Target, Rieske (2Fe-2S) protein from bacteria, possibly one domain of it: MADRDESASTRRHLLTTASKVGMALGLVASYGTCGYVGYAYVRPRPGKKARLFVTELASLKAGDALDFVLPNGAKVAIARRGEGDDAESFVALSSVCPHLGCQVHWEAAKERFFCPCHNGTFDAAGQPTGGPPKADGTPLVRYPLVVEHGLLFLEVDEEALS
Starting binder, a nanobody, numbered straight along the chain as is the target: QVKLQESGGGLVQPGGSLRLSCASSVPVRKFFRVGWYRQAPGKQRELVAGITGGGTPYYADSVKGRFTISRDDAKNTVFLQMNSLTTEDTAVYYCNAWRFKGDPIEDYWGQGTQVTVSS

Computed backbone of the complex, before any changes:
């Protein structure tokens, strides 16, 4: 009598728990799927990438930079951070101010990028230090770099080539 | 640990010259740049001159033509030659070096050396 009652109670508890687990898994799967679909819908589609030759690694010394002009006219400041020969030893910063799209200029005498449109300023790493970019917390856009066989390449979407 | 030690400050008459030194515990070429800043009483700290790890010098407009930054890689030392000094050049001069680690620039400061231009 008591053993049957305990067995029936244990079985009922297991079925109730399994149902709760199944419902929880269904909800997680449902919200996860919706989140993934939303993410997949709004993310940029991966376009075909192109690698634009910039320079030989040996020609750019630590702390030096060059201006690279994309085929669409956009300017990119490319600098060497140190002695390393990997892509992380370099940085590529858009010279387009994220506030209104004005052209930023490097001012060596003040060690900053300066955007004349609303006096936006950025440090050598492209982090905002003054004006509207600082209020928004918006840095200069970075471009991916690739190093192959002692050569430095800028990776861009093929759409930026036209 | 990166350490920067300034020397060479002192008292000089107007029109005189001084040479500041910044000794680094690591080779200068390993920094993005090493620079000199100065701060006069009641004023904000300002850039004076810098030299990149690759050896490219640059100057603030107020010192261009009078000051020369240089380095001796064998001694891990950066120099600031200051000529034609005026009373406006009176300040504490600081050596500063930049190294990139991720997004924030990691910077290192010396203790400073006093330069006084007075008759």
């Amino acid at each position: 009598m008591a053993d049957r009652d305990e067995s029936a109670s244990t079985r009922r508890h297991l079925l109730t728990t399994a149902s709760k687990v199944g419902m929880a898994l269904g909800l997680v799967a449902s919200y996860g799927t919706c989140g993934y679909v939303g993410y997949a819908y709004v993310r940029p589609r991966p376009g075909k990438k192109a690698r634009l030759f910039v320079t030989e690694l040996a020609s750019l010394k630590a702390g030096d930079a060059l201006d690279f002009v994309l085929p669409n006219g956009a300017k990119v400041a490319i600098a060497r951070r140190g002695e390393g020969d990997d892509a992380e030893s370099f940085v590529a910063l858009s010279s387009v101010c994220p506030h209104l799209g004005c052209q930023v200029h490097w001012e060596a005498a003040k060690e900053r990028f300066f955007c004349p449109c609303h006096n936006g300023t950025f440090d050598a790493a492209g982090q905002p230090t003054g004006g509207p970019p600082k209020a928004d917390g918006t840095p200069l856009v970075r471009y991916p770099l690739v190093v192959e066989h002692g050569l430095l390449f800028l990776e861009v979407d093929e759409e930026a080539l036209s | 640990q990166v350490k920067l030690q300034e020397s060479g400050g002192g008292l000089v008459q107007p029109g005189g010259s001084l040479r500041l030194s910044c000794a680094s515990s690591v080779p200068v070429r390993k920094f993005f740049r090493v620079g000199w800043y100065r701060q006069a009483p009641g004023k904000q700290r300002e850039l004076v001159a810098g030299i990149t790890g690759g050896g490219t010098p640059y100057y603030a407009d107020s010192v261009k033509g009078r000051f020369t930054i240089s380095r001796d890689d064998a001694k891990n030392t950066v120099f600031l030659q200051m000529n034609s000094l005026t009373t406006e050049d009176t300040a504490v001069y600081y050596c500063n070096a930049w190294r990139f680690k991720g997004d924030p620039i990691e910077d290192y400061w010396g203790q400073g050396t006093q330069v006084t231009v007075s008759s």
The structures and binding effects described here are all computed; none has been measured in a laboratory.

The first variant is G53F/G54Y/W98V. Gly53 and Gly54 sit in CDR2, and each pairs through its backbone with the backbone of the target's Ala62. Trp98, in CDR3, packs against the target's Glu111 and Ala124. The variant's affinity probably sinks below the running best, which is still the starting design. The binder settles in a different pose: Phe53 makes no lasting contact with the target, Tyr54 only grazes Leu52 and Phe53 of the target, and Val98 only grazes its Leu151. Two bulky side chains in place of glycines may crowd the old fit, but the three replacements are not separated here.

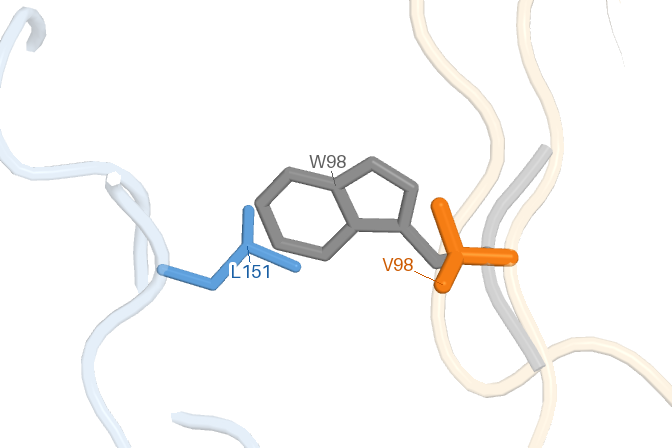
W98V, with the old binder laid onto the new pose: old side chain gray, new one orange, and the target's Leu151 blue. The close-ups each come from a single predicted structure, whose polar contacts are dashed; only those that persist from model to model count as bonds in the text.

The next variant, F32Y, changes a CDR1 residue. Phe32 packs on the target's Gly63 and Arg81. There is reason to expect that F32Y makes binding to the target stronger, and it becomes the running best. Tyr32 keeps the same two packing contacts, while Ile105 elsewhere in the binder loses its packing on Ala124. An aromatic ring is evidently still welcome here, but the contacts don't explain the predicted gain.

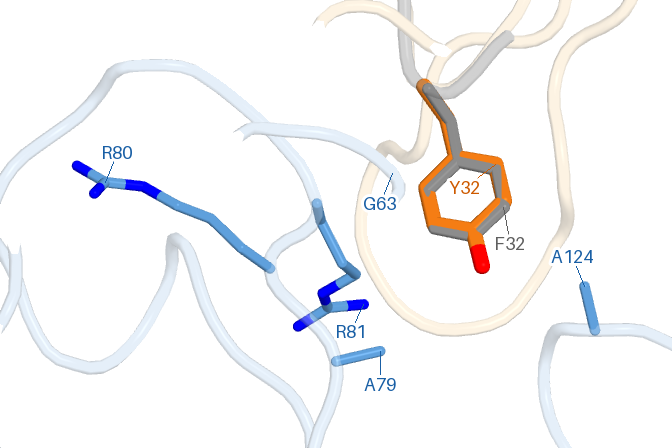
F32Y beside the target's Gly63, Ala79, Arg80, Arg81 and Ala124.

Y58L alters the end of CDR2. Tyr58 packs on the target's Ala108 and Glu111 and also hydrogen-bonds to Glu111. Scoring Y58L suggests much poorer binding to the target, so F32Y stays the running best. The model finds no placement it can trust, so Leu58's contacts can't be read. Leucine is greasy but has no hydroxyl, and losing the polar contact with Glu111 is a likely cost in this background.

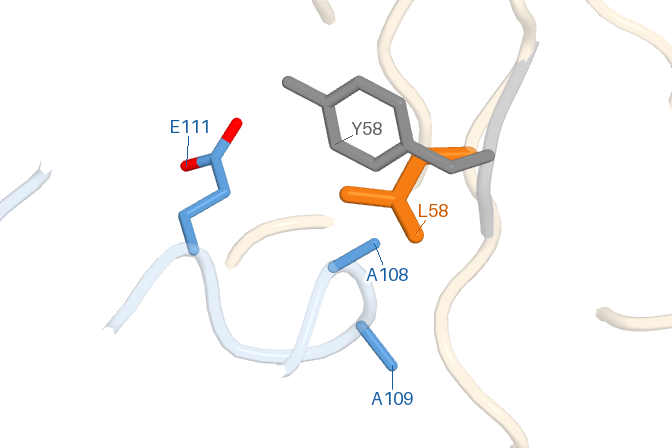
Y58L, laid onto the earlier design's pose, near the target's Ala108, Ala109 and Glu111.

G53R/F100V/I105L combines one CDR2 replacement with two in CDR3. Gly53 pairs by backbone with Ala62 of the target, Phe100 packs on Arg81, Ala124 and Ala125, and Ile105 packs on Ala125. Binding is evaluated for the trio, which is predicted to hurt it badly; the running best is unchanged. No reliable pose emerges. Valine covers less surface than phenylalanine and arginine is far bulkier than glycine, so either could contribute, but nothing here isolates them.

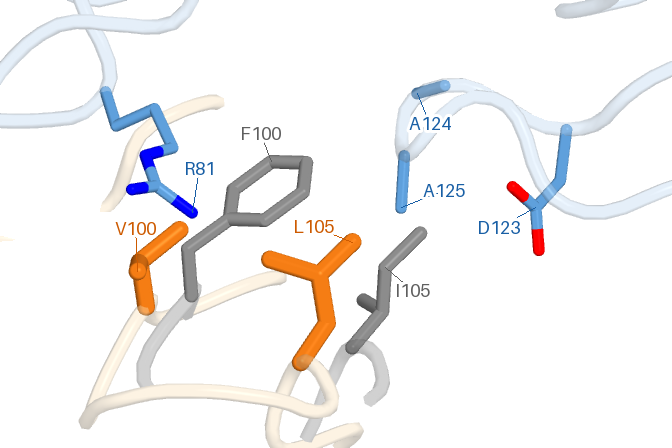
F100V and I105L, laid onto the earlier design's pose, near the target's Arg81, Asp123, Ala124 and Ala125.

Y32F/W98K/I105L returns position 32 to its starting residue and changes two CDR3 positions. Tyr32 packs on the target's Gly63 and Arg81, Trp98 on Glu111 and Ala124, and Ile105 on Ala125. Here's what the set does to this binder: by prediction, it lowers affinity sharply, and F32Y remains the running best. The model can't place the variant with confidence. Lysine may be attracted to Glu111, but it lacks tryptophan's broad aromatic surface, which is a plausible part of the loss. The separate shares remain unknown.

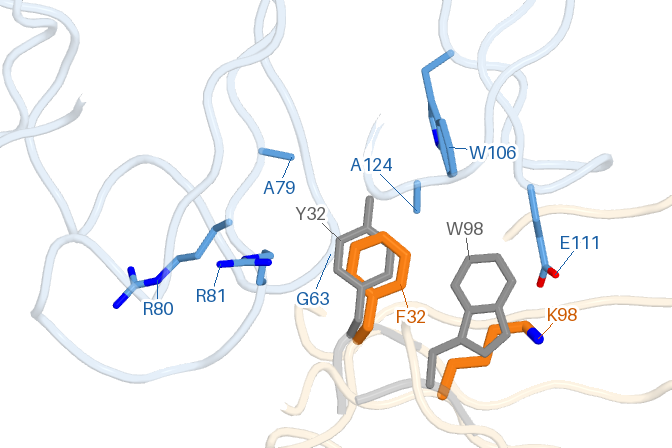
Y32F and W98K near the target's Gly63, Ala79, Arg80, Arg81, Trp106, Glu111 and Ala124.

D103W replaces a CDR3 aspartate that forms a salt bridge with the target's Arg142. Consider D103W, which is predicted to worsen binding greatly; the running best holds. The new side chain's position is too uncertain to describe. Tryptophan carries no charge to answer Arg142, and that is the likeliest reason for the fall.

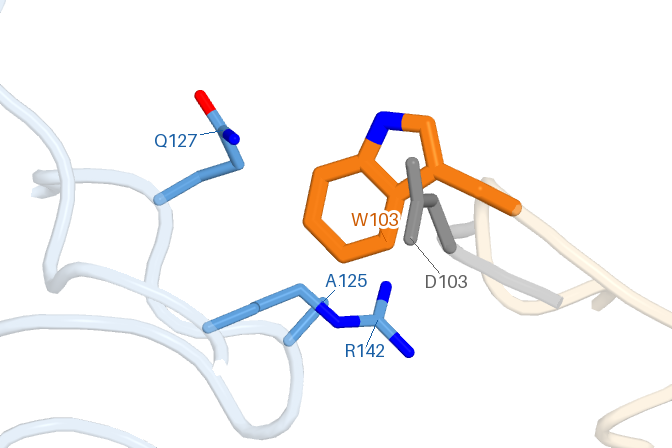
D103W near the target's Ala125, Gln127 and Arg142.

R33N sits in CDR1, where Arg33 forms a salt bridge with the target's Glu111. The variant's affinity probably sinks far below the running best, which stays in place. Asn33 has no dependable modelled contacts. Asparagine is polar but neutral and shorter than arginine, so it probably can't replace the charge pairing with Glu111.

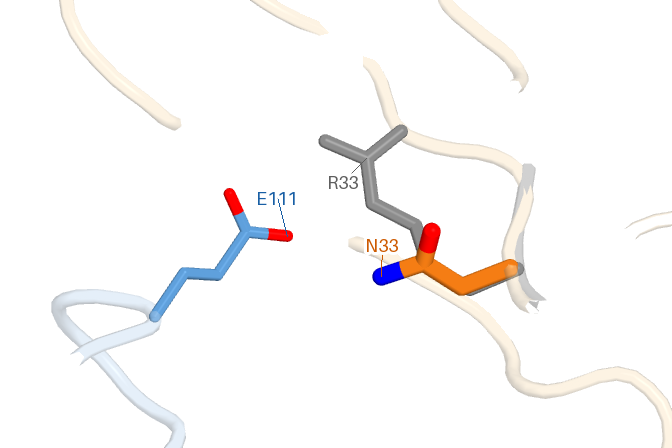
R33N, laid onto the earlier design's pose, near the target's Glu111.

W98F swaps one aromatic residue for another in CDR3. Trp98 packs on the target's Glu111 and Ala124. There is reason to expect that W98F makes binding to the target much weaker, and F32Y is kept. The prediction offers no firm pose for Phe98. Since phenylalanine keeps the aromatic character, the likely shortfall is its smaller size, perhaps along with the loss of tryptophan's polar edge.

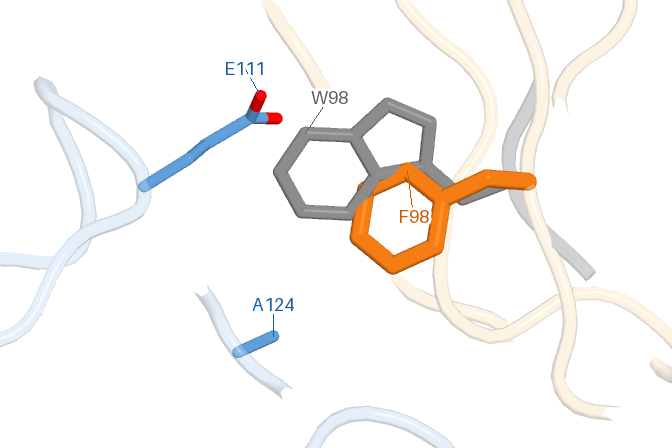
W98F near the target's Glu111 and Ala124.

Y58T returns to the end of CDR2, where Tyr58 packs on the target's Ala108 and Glu111 and hydrogen-bonds to Glu111. Scoring Y58T suggests far poorer binding to the target, leaving the running best alone. Contacts for Thr58 can't be assigned. Threonine keeps a hydroxyl but gives up the ring, whereas leucine at this position kept a greasy side chain but gave up the hydroxyl. In this background, tyrosine probably matters for both features.

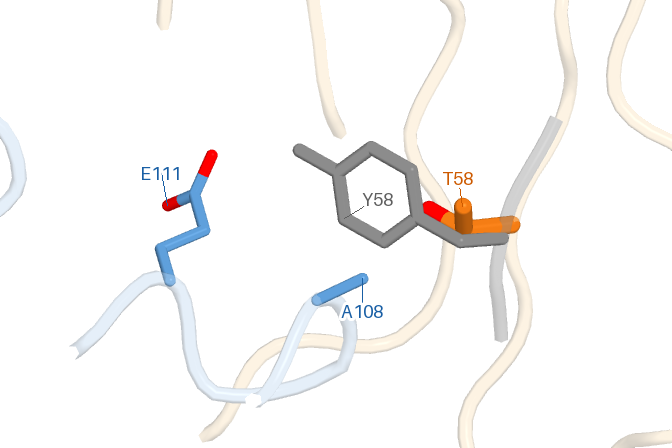
Y58T near the target's Ala108 and Glu111.

Y32F/W98K/I105P resembles an earlier trio, now with proline at position 105. Tyr32 packs on Gly63 and Arg81 of the target, Trp98 on Glu111 and Ala124, and Ile105 on Ala125. Binding is evaluated for this variant too, and the replacements together are predicted to hurt it severely; the running best doesn't move. Once more, the pose is unreliable. Losing tryptophan's large ring system remains a plausible factor, though proline's rigidity could also disturb the loop, and the three effects can't be pulled apart.

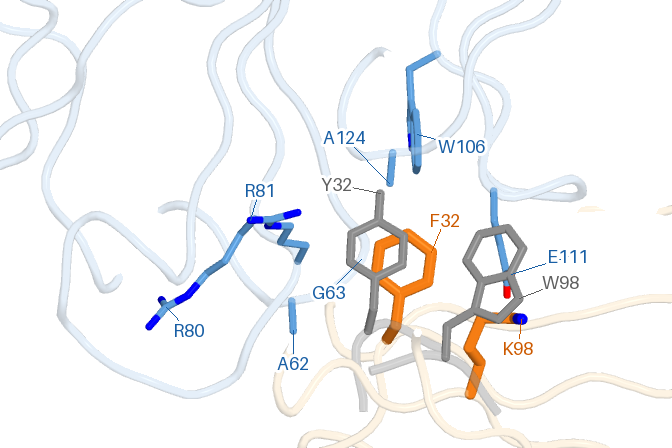
Y32F and W98K near the target's Ala62, Gly63, Arg80, Arg81, Trp106, Glu111 and Ala124.

Y32S/T52A/G54S touches CDR1 once and CDR2 twice. Tyr32 packs on the target's Gly63 and Arg81, Thr52 packs on Gly63, and Gly54 pairs by backbone with Ala62. Here's what the combination does to this binder: it is predicted to lower affinity heavily, so F32Y is still the running best. The model doesn't commit to a bound arrangement. Serine removes the aromatic surface at position 32, which may well contribute, but the other two replacements could too.

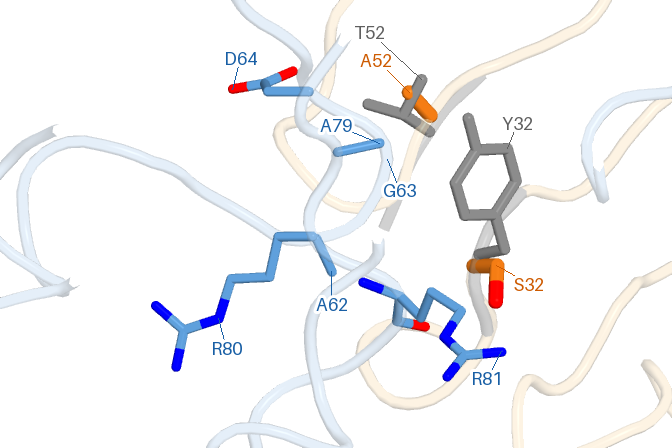
Y32S and T52A, laid onto the earlier design's pose, near the target's Ala62, Gly63, Asp64, Ala79, Arg80 and Arg81.

P104M changes a CDR3 residue that has no lasting contact with the target. Consider P104M, which is predicted to improve binding; F32Y/P104M becomes the running best. Met104 now packs on the target's Gln127. Tyr32 gains a side-chain hydrogen bond to the backbone of Gly63 and packing on Ala79, and Phe100 gains packing on Val91. In exchange, Gly53 loses its backbone pairing with Ala62, and Tyr58 loses its packing on Ala108 and Glu111. Methionine's longer, flexible side chain probably helps by covering surface that proline leaves bare.

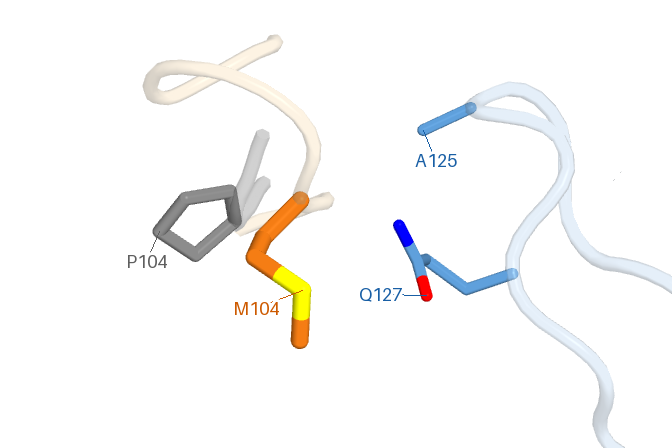
P104M near the target's Ala125 and Gln127.

F100Q is made in this new background, where Phe100 in CDR3 packs on the target's Arg81, Val91, Ala124 and Ala125. The variant's affinity probably drops far below the running best, which is retained. No trustworthy contacts can be listed for Gln100. A polar, non-aromatic side chain is likely a poor substitute for phenylalanine against the small hydrophobic residues here.

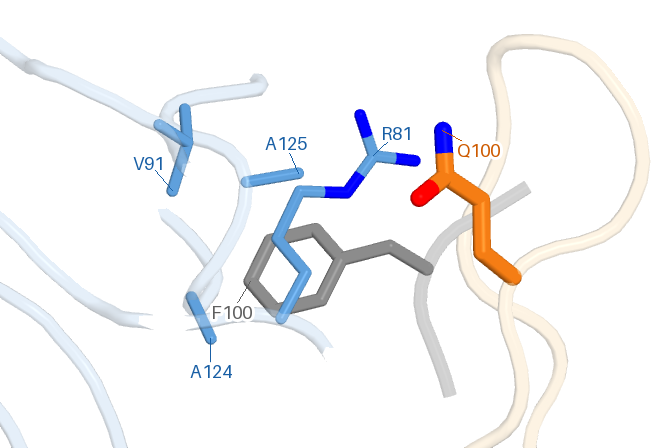
F100Q, laid onto the earlier design's pose, near the target's Arg81, Val91, Ala124 and Ala125.

G53R tests a CDR2 position where Gly53 now only brushes the target's Ala62 and Glu83. There is reason to expect that G53R makes binding to the target much weaker, and F32Y/P104M stays. Arg53 can't be positioned with confidence. Its positive charge might have suited Glu83, so the likelier problem is bulk where glycine fits closely.

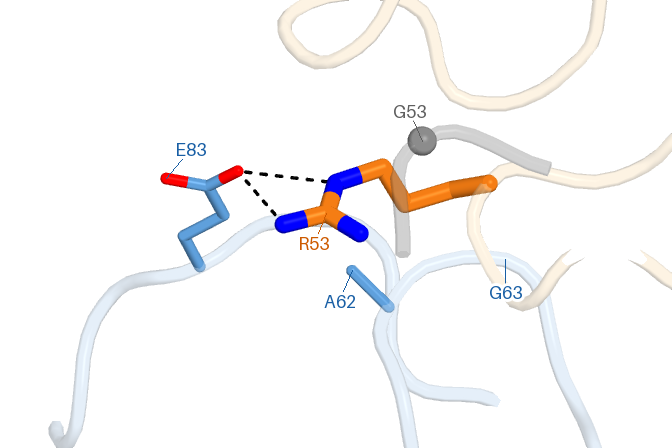
G53R near the target's Ala62, Gly63 and Glu83.

R29K keeps a positive charge in CDR1, where Arg29 forms a salt bridge with the target's Glu83. Scoring R29K suggests roughly unchanged binding to the target, and the running best is not replaced. Lys29 makes only a light contact with Glu83. The salt bridge therefore probably adds little to the predicted affinity.

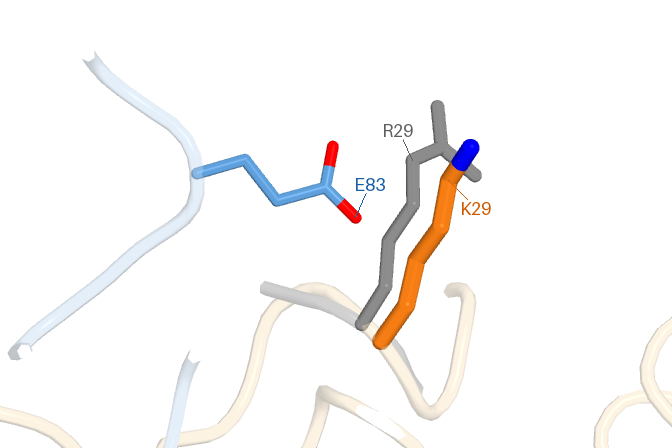
R29K near the target's Glu83.

R29K/Y32F/Y58L joins two CDR1 replacements to one in CDR2. Arg29 has its salt bridge with the target's Glu83. Tyr32 hydrogen-bonds through its side chain to the backbone of Gly63 and packs on Gly63, Ala79 and Arg81. Tyr58 keeps only a hydrogen bond to Glu111. Binding is evaluated for the trio, which is predicted to help it, and this variant becomes the running best, with P104M still in place. Lys29 touches Glu83 lightly, Phe32 keeps all of the packing but not the hydrogen bond, and Leu58 has no lasting contact. These losses don't explain the gain. R29K alone was about neutral, so the benefit probably lies in the other two replacements or in the combination.

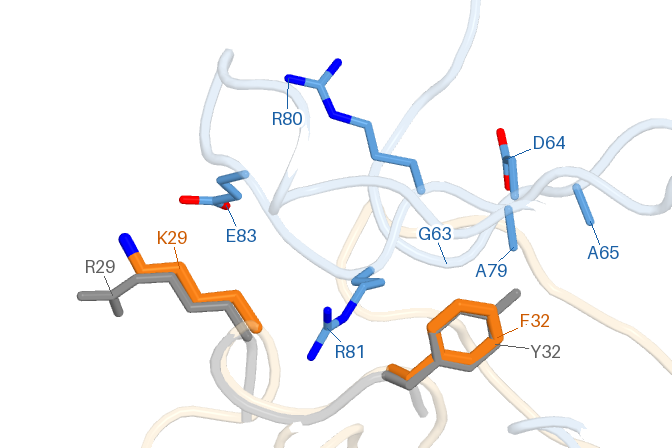
R29K and Y32F near the target's Gly63, Asp64, Ala65, Ala79, Arg80, Arg81 and Glu83.

N96L/G102P/D103L places three replacements in CDR3. Asn96 lightly touches the target's Glu111, and Gly102 hydrogen-bonds through its backbone to Arg81. Asp103 makes backbone hydrogen bonds to Gln127 and Arg142, and it also packs on Arg142 and forms a salt bridge with it. Here's what the set does to this binder: it lowers predicted affinity drastically, and the running best stands. The variant has no credible modelled pose. Losing Asp103's charge is a likely contributor, in keeping with D103W, but the other two replacements may share the blame.

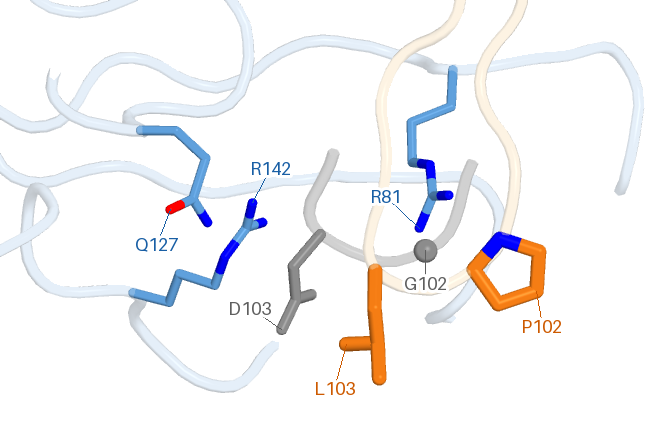
G102P and D103L, laid onto the earlier design's pose, near the target's Arg81, Gln127 and Arg142.

F100N revisits the CDR3 phenylalanine that packs on the target's Arg81, Val91, Ala124 and Ala125. Consider F100N, which is predicted to worsen binding greatly, so the running best is kept. Asn100 can't be placed reliably. Asparagine is smaller, polar and not aromatic, and it probably leaves this hydrophobic contact largely unfilled.

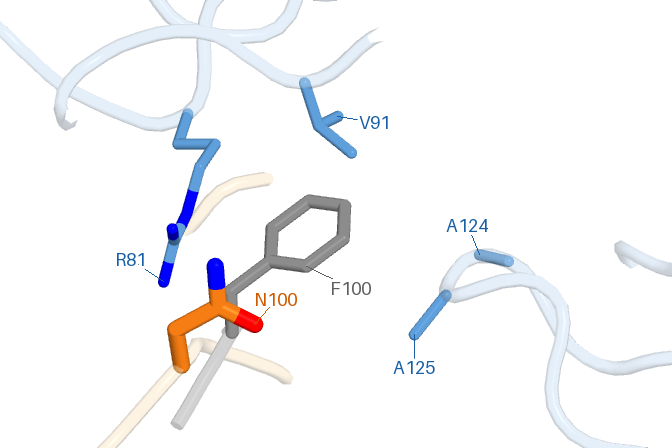
F100N, laid onto the earlier design's pose, near the target's Arg81, Val91, Ala124 and Ala125.

The best design overall is the R29K/Y32F/Y58L variant built on F32Y/P104M. Relative to the start it carries R29K, Y58L and P104M, with position 32 back to phenylalanine, and it is predicted to bind far better.
Final binder: QVKLQESGGGLVQPGGSLRLSCASSVPVKKFFRVGWYRQAPGKQRELVAGITGGGTPLYADSVKGRFTISRDDAKNTVFLQMNSLTTEDTAVYYCNAWRFKGDMIEDYWGQGTQVTVSS

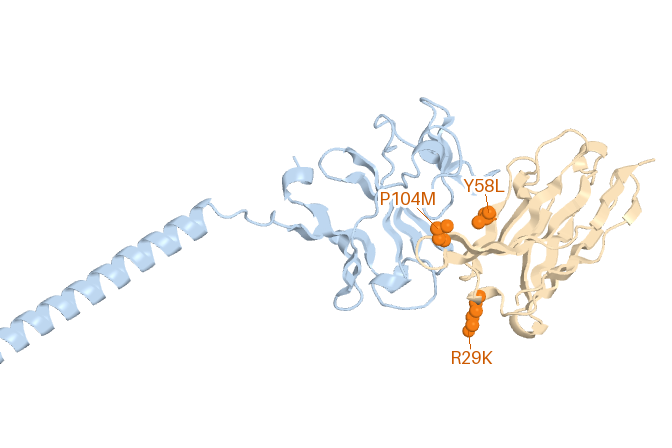
The whole final complex, target pale blue and binder pale orange, with the side chains that differ from the start as orange spheres.

For this target, the predictions favor a binder that meets charge with opposite charge and covers the small hydrophobic residues with large side chains. Arginine at position 33 suits Glu111, and aspartate at 103 suits Arg142; neutral replacements fare badly at both, though D103L was tried only in company. Position 98 favors tryptophan: phenylalanine alone falls far short, and valine and lysine appear only in losing combinations. Position 100 wants phenylalanine against Arg81, Val91, Ala124 and Ala125, and polar glutamine or asparagine is best avoided.

Position 32 favors an aromatic residue, with phenylalanine or tyrosine preferred according to the background. Methionine at 104 is favored for its reach to Gln127. Position 53 should stay small, since arginine there is predicted to be very costly. Position 29 accepts lysine or arginine about equally. Position 58 depends on its surroundings: leucine is harmful in the early background yet part of the best design, so it should be judged together with its neighbors. Thr52, Gly54, Gly102 and Ile105 all touch the target in the final model, but they were changed only alongside other residues. Keeping them is the cautious choice, not a proven need.